# Redesigning a nanobody against a Psychrobacillus Rhs protein

The surface this nanobody covers is a patchwork of short stretches of helix and loop, where hydrophobic side chains lie among acidic ones and exposed backbone carbonyls. It belongs to the type IV secretion protein Rhs from Psychrobacillus, and the sequence used may be just one domain. Every structure and binding outcome here comes from a model's prediction, with nothing measured in an assay.

Target: MNKLKNAIQNNTFNVDELSEIRKEMADLGITKVYDEALIKIDFGKYLRGLMGDPPSAMINPHAHHILFKKGLGQKQQELVREGQEILRRYGVDPIIGVENLVWAPNAVTGQHSLDALKEVVARLRAIEAIDGDFDDIVETLNDLGDIASTR

Starting nanobody: QVQLQESGGGLVQAGDSLRLSCTTSGSTFRILSMGWFRQAPGEEREFGASILVNGSTDYADSVKGRFTISRDNAKNTVYLQMNSLKAEDTAVYYCAASRYYSPRTESDFKYWGQGTQVTVSS

In silico complex, binder last:
Amino acid sequence: MNKLKNAIQNNTFNVDELSEIRKEMADLGITKVYDEALIKIDFGKYLRGLMGDPPSAMINPHAHHILFKKGLGQKQQELVREGQEILRRYGVDPIIGVENLVWAPNAVTGQHSLDALKEVVARLRAIEAIDGDFDDIVETLNDLGDIASTR
Amino acid sequence: QVQLQESGGGLVQAGDSLRLSCTTSGSTFRILSMGWFRQAPGEEREFGASILVNGSTDYADSVKGRFTISRDNAKNTVYLQMNSLKAEDTAVYYCAASRYYSPRTESDFKYWGQGTQVTVSS
């Protein structure tokens, strides 16, 4: 897992290769272990390689998951899992997909609140409920990412 | 649904410059790698240039040094600046987009514009 984690954060694989790696892990029954290892990568290094440097005016920037990669406590974990399942059904990898990542100011407050998580999941549910498409998911993630990046 | 619209094609003389634009509809431009391809009459479509989300660029050898690809995320637009045009550059130029972070082949580009004609007279 450490060698794979390093390869991913160094942008060694494109999105199709990463999708195939995860499919292989699913065939082996270890996608949970794989995903849990990936939440520990250096996302700052990862995102810089894929999207370039953060905005120069942004104070203490970090790579932020619009839908959290992990929840604190049982309630958040259940909402994260549900939201991540929605994203995967739409072809968005919730951990490494650039669609779910944004540069944001250091998120000591507000960015990781239960209320923020509820809003993200509620918006994803709404799109699925109306049989929306990939563009609708990305549009919603753009809007939520803008909110997160301006805190 | 991503839709791509090219503009800026036309008739120019050898040695002239021309700038192509391609505007995306929808919300996905910030996550798309963009490319320009071209197809001369009777030829297969060929790669011209690409620009990744992070701004990294790649060029076919035949245009390297003469063409410059760039992107403006605020306008959802990719540009191809074509300098020192030659008769051999005559082709239909297609804007294309990929959801892949680093597309490797033409088949990785899933979204295509209708094309814009560039004709370079001697």

Residues are numbered sequentially along each chain, not by an antibody scheme. At the start, CDR1 lies against the target's V98, E99 and the helix from F134 to N142. CDR2 meets target G49 to M51, and CDR3 reaches target V15, D16 and neighboring patches. Each design makes one or two swaps in the nanobody and is compared with the parent, the best design up to that point.

1. I31→V makes the nanobody more likely to bind, by the model. This CDR1 side chain rests against target V98, E99, F134 and V138, and valine keeps all those neighbors with one carbon fewer. The smaller group may let nearby loops settle, since binder R99 gains a hydrogen bond to the backbone of target Y90, and binder Y101 gains one to target E99. This design becomes the parent.

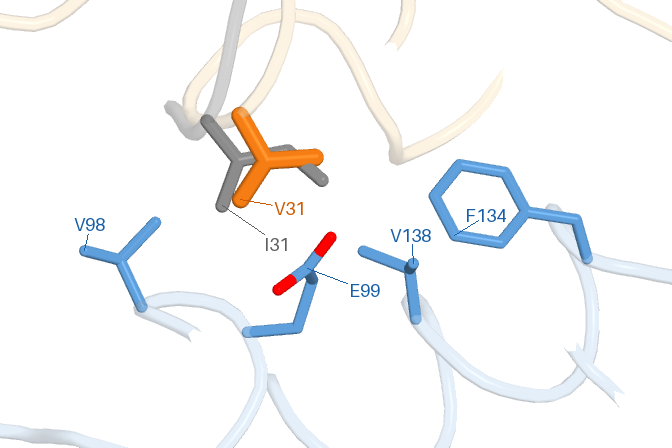
I31→V among target V98, E99, F134 and V138, with the old side chain gray, the new one orange and target residues blue. Throughout, dashed lines are the polar contacts of just the one model drawn; some don't hold up in repeat predictions, and the text doesn't count them.

2. Y100→I, in CDR3, is expected to help. Tyrosine lies against target D16, whereas isoleucine only grazes it. Next door, binder Y101 gives up its contacts with target V98 and E99 and hydrogen-bonds to the backbone of target G49. The benefit may come from this rearrangement more than from anything isoleucine touches. The swap is kept.

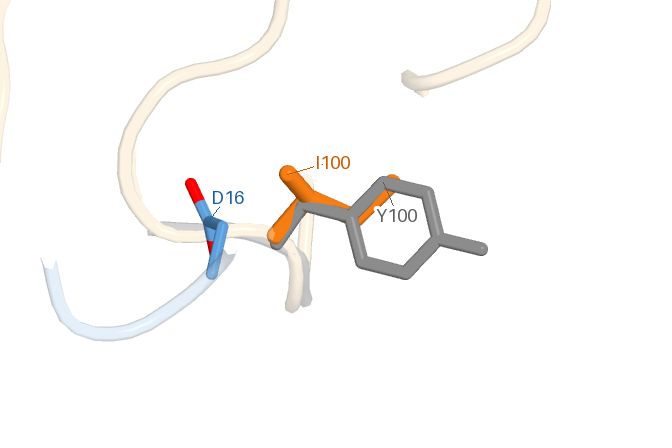
Y100→I beside target D16.

3. Y101→L is expected to hurt badly. The CDR3 tyrosine sits against target V15 and L50, and hydrogen-bonds to target D16 and the backbone of G49 and L50. Leucine retains L50 and picks up V98, but loses the rest, while binder V31 and R99 also shed contacts. A broad ring probably spans this patch better than a short, branched chain. Tyrosine stays.

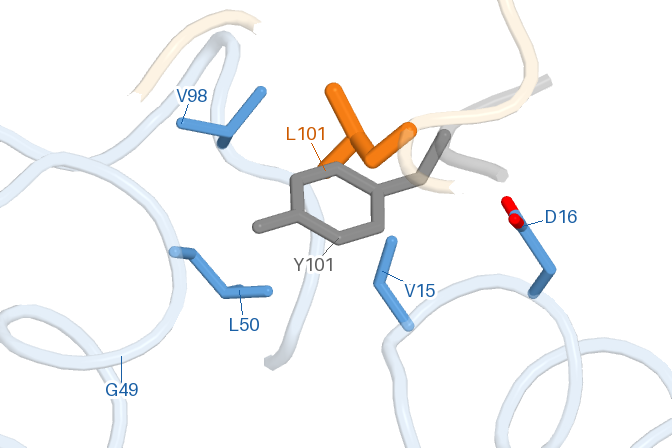
Y101→L with target V15, D16, G49, L50 and V98.

4. With N54→D, the nanobody is far less likely to bind, by the model. The CDR2 asparagine hydrogen-bonds to the backbone of target G49 and leans on M51. With aspartate, the model cannot place the nanobody reliably. A plausible reason is that an amide can donate a hydrogen bond to a carbonyl, while a negatively charged carboxylate cannot. The parent stands.

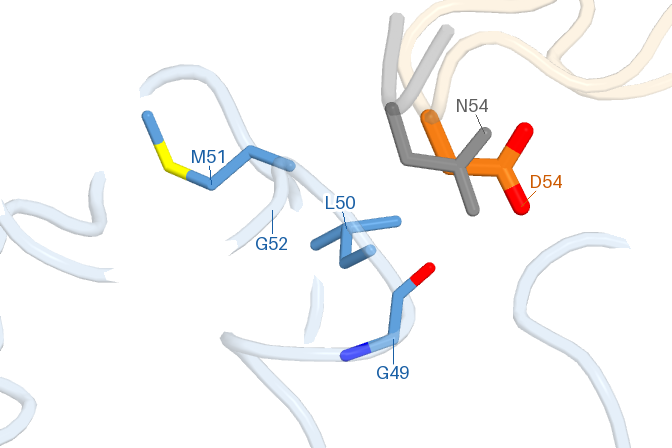
N54→D near target G49, L50, M51 and G52.

5. S27→R/L32→Y, both in CDR1, leaves predicted binding about the same. Serine uses its backbone to hydrogen-bond to target D135 and N142. Arginine shifts that bonding to E139 and N142 and adds a salt bridge to D143. Tyrosine bonds to target D135, where leucine has no stable contact. The nanobody's N-terminus also engages, but binder T28 slips off target F134. The added polar contacts bring no net gain, and neither swap is carried forward.

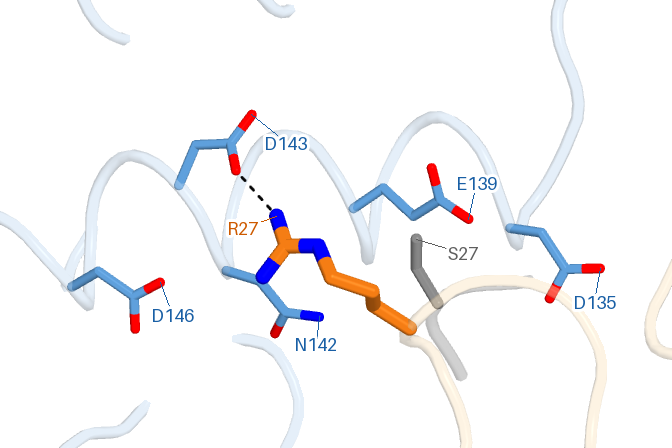
S27→R with target D135, E139, N142, D143 and D146.

6. I100→H is expected to hurt. Histidine restores close contact with target D16, and binder R104 gains a salt bridge to target E17, but binder Y101 loses its bond to target G49. That bond is also absent with tyrosine at position 100, suggesting that a ring here may hold its neighbor in a less favorable position. Isoleucine remains.

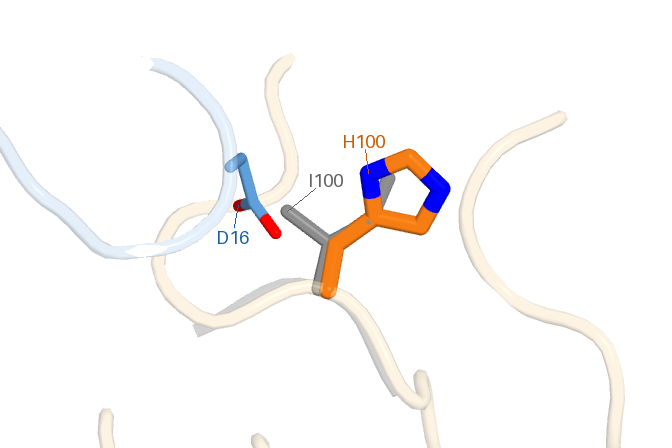
I100→H beside target D16.

7. The model sees little difference with S27→A. Alanine preserves the backbone hydrogen bonds to target D135 and N142, still touches E139, and adds contact with V138. The serine hydroxyl therefore looks dispensable, but with nothing gained the parent is unchanged.

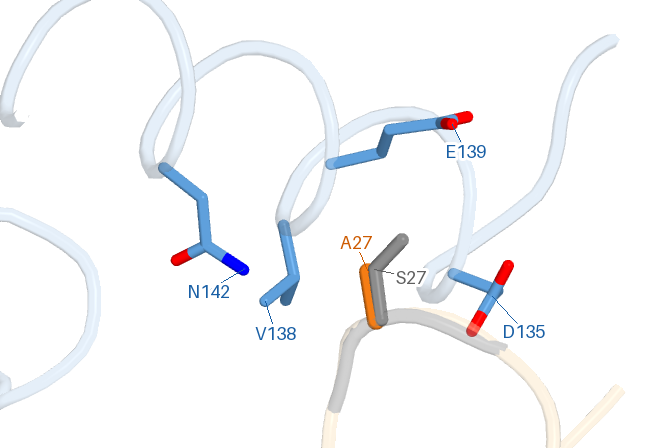
S27→A with target D135, V138, E139 and N142.

8. S102→T is expected to be roughly neutral. Both residues bond to target D16 through the CDR3 backbone, and threonine adds a hydrogen bond to target N14. That bond may do little more than replace one to water. Serine stays.

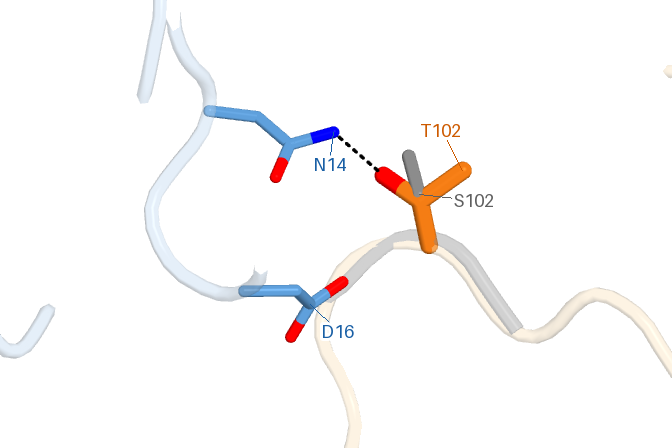
S102→T next to target N14 and D16.

9. S27→V makes binding less likely, by the model. Valine only brushes target D135, and serine's backbone bonds to D135 and N142 disappear. Binder T28 moves from target F134 and D135 to N142, and binder R30 loses its bond to target E99. A new bond from binder Y111 to target D135 does not make up for this. Branching so close to the backbone may disturb CDR1, and the swap is dropped.

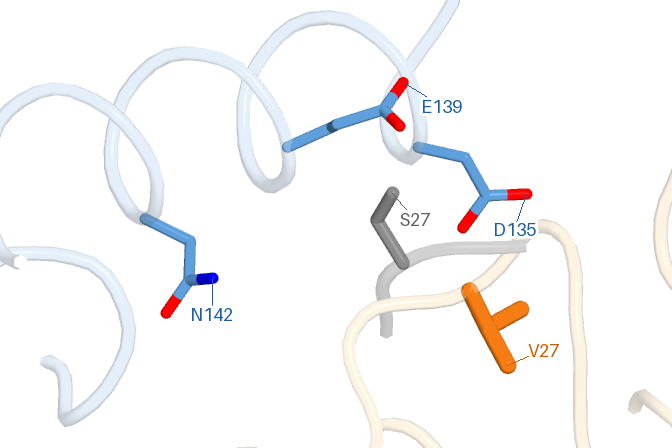
S27→V with target D135, E139 and N142.

10. R30→S/N54→I is expected to hurt severely. In the parent, the CDR1 arginine hydrogen-bonds to target N142 and the backbone of V98 and E99, while the asparagine bonds to target G49. Serine has far less reach, isoleucine's side chain cannot hydrogen-bond, and no dependable arrangement of the complex emerges. Either swap or both could be responsible, and neither is kept.

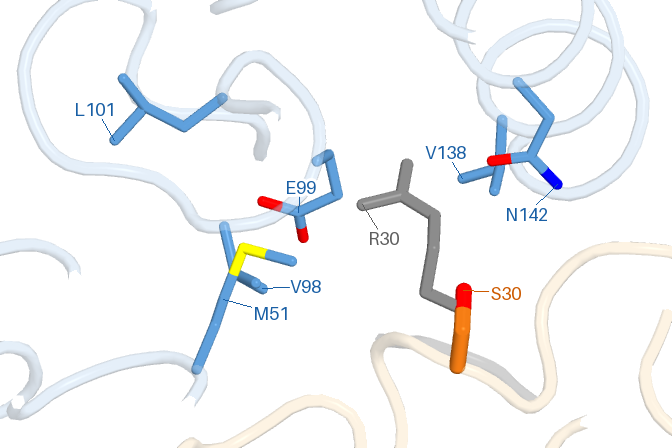
R30→S, laid onto the parent's pose, with target M51, V98, E99, L101, V138 and N142.

11. With S27→K, the nanobody is less likely to bind, by the model. Lysine keeps the contact with target E139 and the backbone bond to N142, but loses the bond to target D135, which binder Q1 takes up. It forms no salt bridge despite the nearby acids, so positive charge alone does not seem to be enough here. Serine stays.

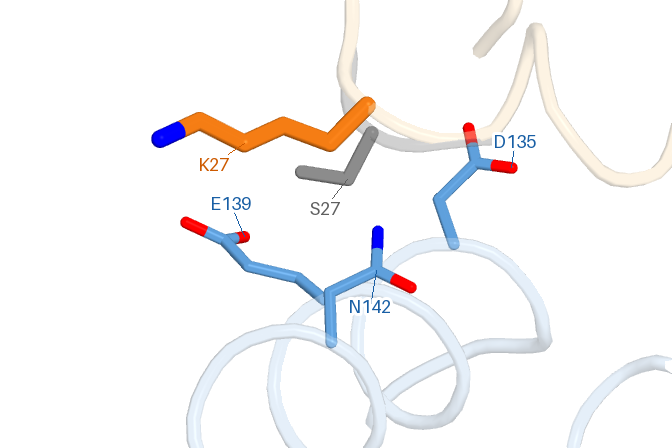
S27→K with target D135, E139 and N142.

12. L52→R, in CDR2, is expected to help. Neither leucine nor arginine makes lasting contact with the target, so the contacts do not explain the result. This design becomes the parent.

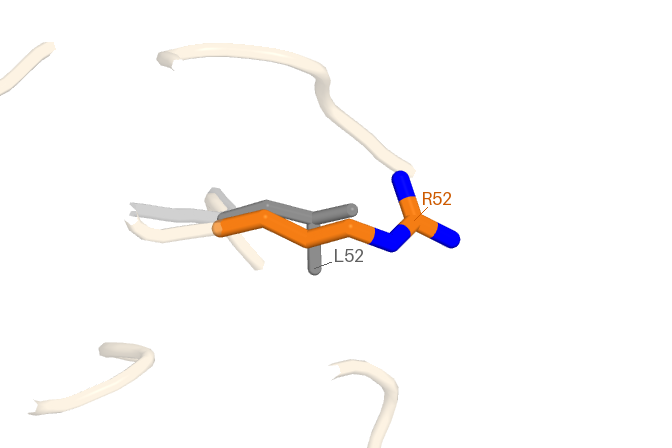
L52→R, with no target residue close enough to be drawn.

13. R30→L/V53→Y leaves the nanobody much less likely to bind, by the model. Leucine forfeits the arginine's hydrogen bonds to target V98, E99 and N142 and finds no stable replacement. In CDR2, tyrosine lies against target L50 and V98, where valine touches M51. Binder V31, R99 and Y101 lose contacts too. Removing the arginine is a likely cause, though the swaps are not tested separately. Both are discarded.

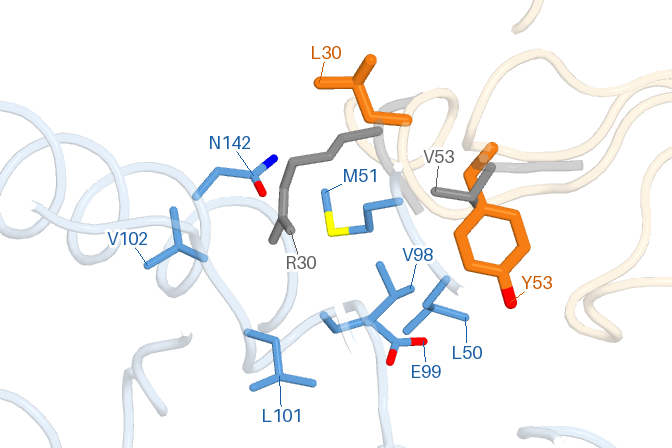
R30→L/V53→Y with target L50, M51, V98, E99, L101, V102 and N142.

14. L32→Y/Y101→F is expected to help. Phenylalanine keeps a ring against target V15 and L50 and the backbone bond to D16, while giving up contact with N14 and the hydrogen bonds to G49 and L50. The new tyrosine at 32 only skims target F134. Binder R99 trades its bond to target Y90 for a salt bridge with target E99, and binder V31 and V53 lose some packing. Neither swap can be credited alone, but set beside the leucine result, this suggests that position 101 needs its ring more than its hydroxyl. Both are kept.

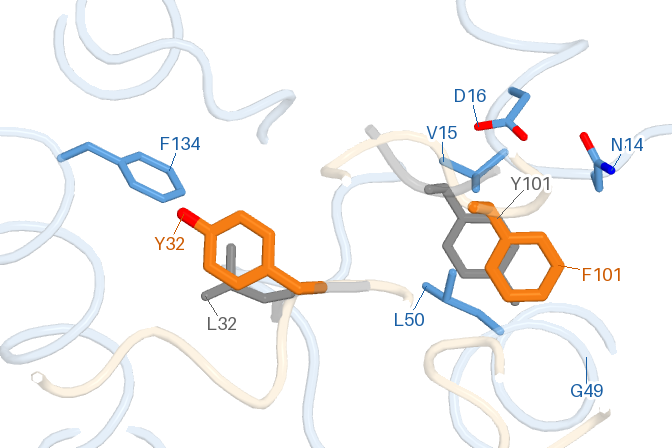
L32→Y/Y101→F with target N14, V15, D16, G49, L50 and F134.

15. R99→Y is expected to hurt a great deal. The CDR3 arginine hydrogen-bonds to the backbone of target G91, forms a salt bridge with target E99 and lies against F134. Tyrosine keeps only the F134 contact, and binder V31 loses its own. This site seems to call for a charged tip as well as packing, so arginine stays.

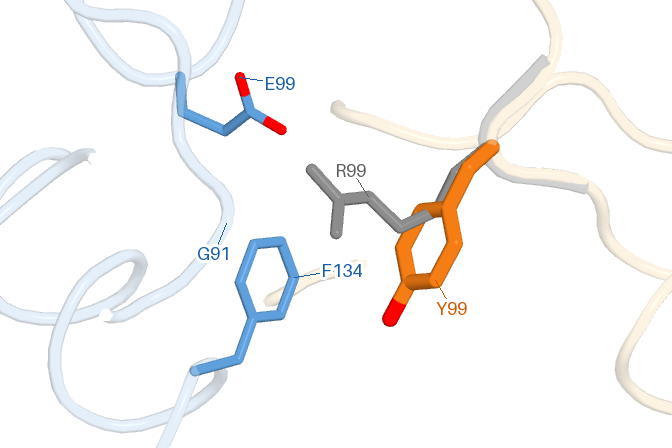
R99→Y with target G91, E99 and F134.

The best design overall is design 14, carrying I31→V/L32→Y/L52→R/Y100→I/Y101→F. By the model, it is far more likely to bind than the starting nanobody, and its interface is predicted with confidence.

Final nanobody: QVQLQESGGGLVQAGDSLRLSCTTSGSTFRVYSMGWFRQAPGEEREFGASIRVNGSTDYADSVKGRFTISRDNAKNTVYLQMNSLKAEDTAVYYCAASRIFSPRTESDFKYWGQGTQVTVSS

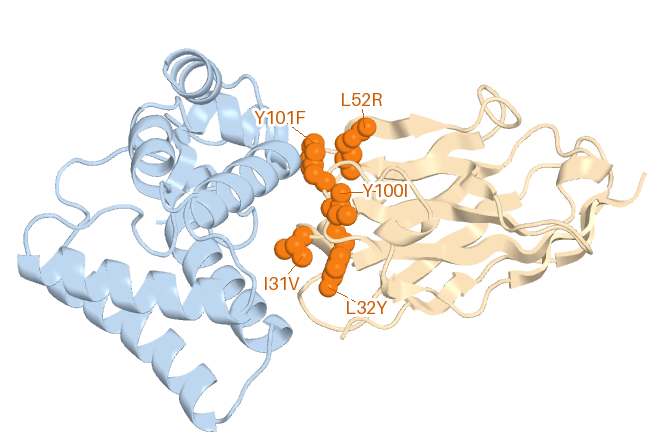
The final complex, with the target pale blue, the nanobody pale orange and the side chains that differ from the start as orange spheres.

On this target, the predictions favor hydrogen-bond donors that reach the backbone: binder R30 to target V98 and E99, binder N54 to target G49, and binder R99 to target G91, with a salt bridge to target E99. They also favor hydrophobic packing between these anchors, with a compact valine at binder 31 against target V98 and F134, and an aromatic ring at binder 101 against target V15 and L50. Binder T28 rests on the target's F134 helix, while positions 27 and 102 contribute backbone bonds, with serine or alanine suiting 27 and serine or threonine suiting 102. Isoleucine is preferred at 100, and arginine at 52 for reasons that remain unclear.

The predictions argue against aspartate at binder 54, tyrosine at 99, leucine at 101, the rings tried at 100, and valine or lysine at 27. Replacing binder R30 also looks risky, although it is only ever changed alongside another residue.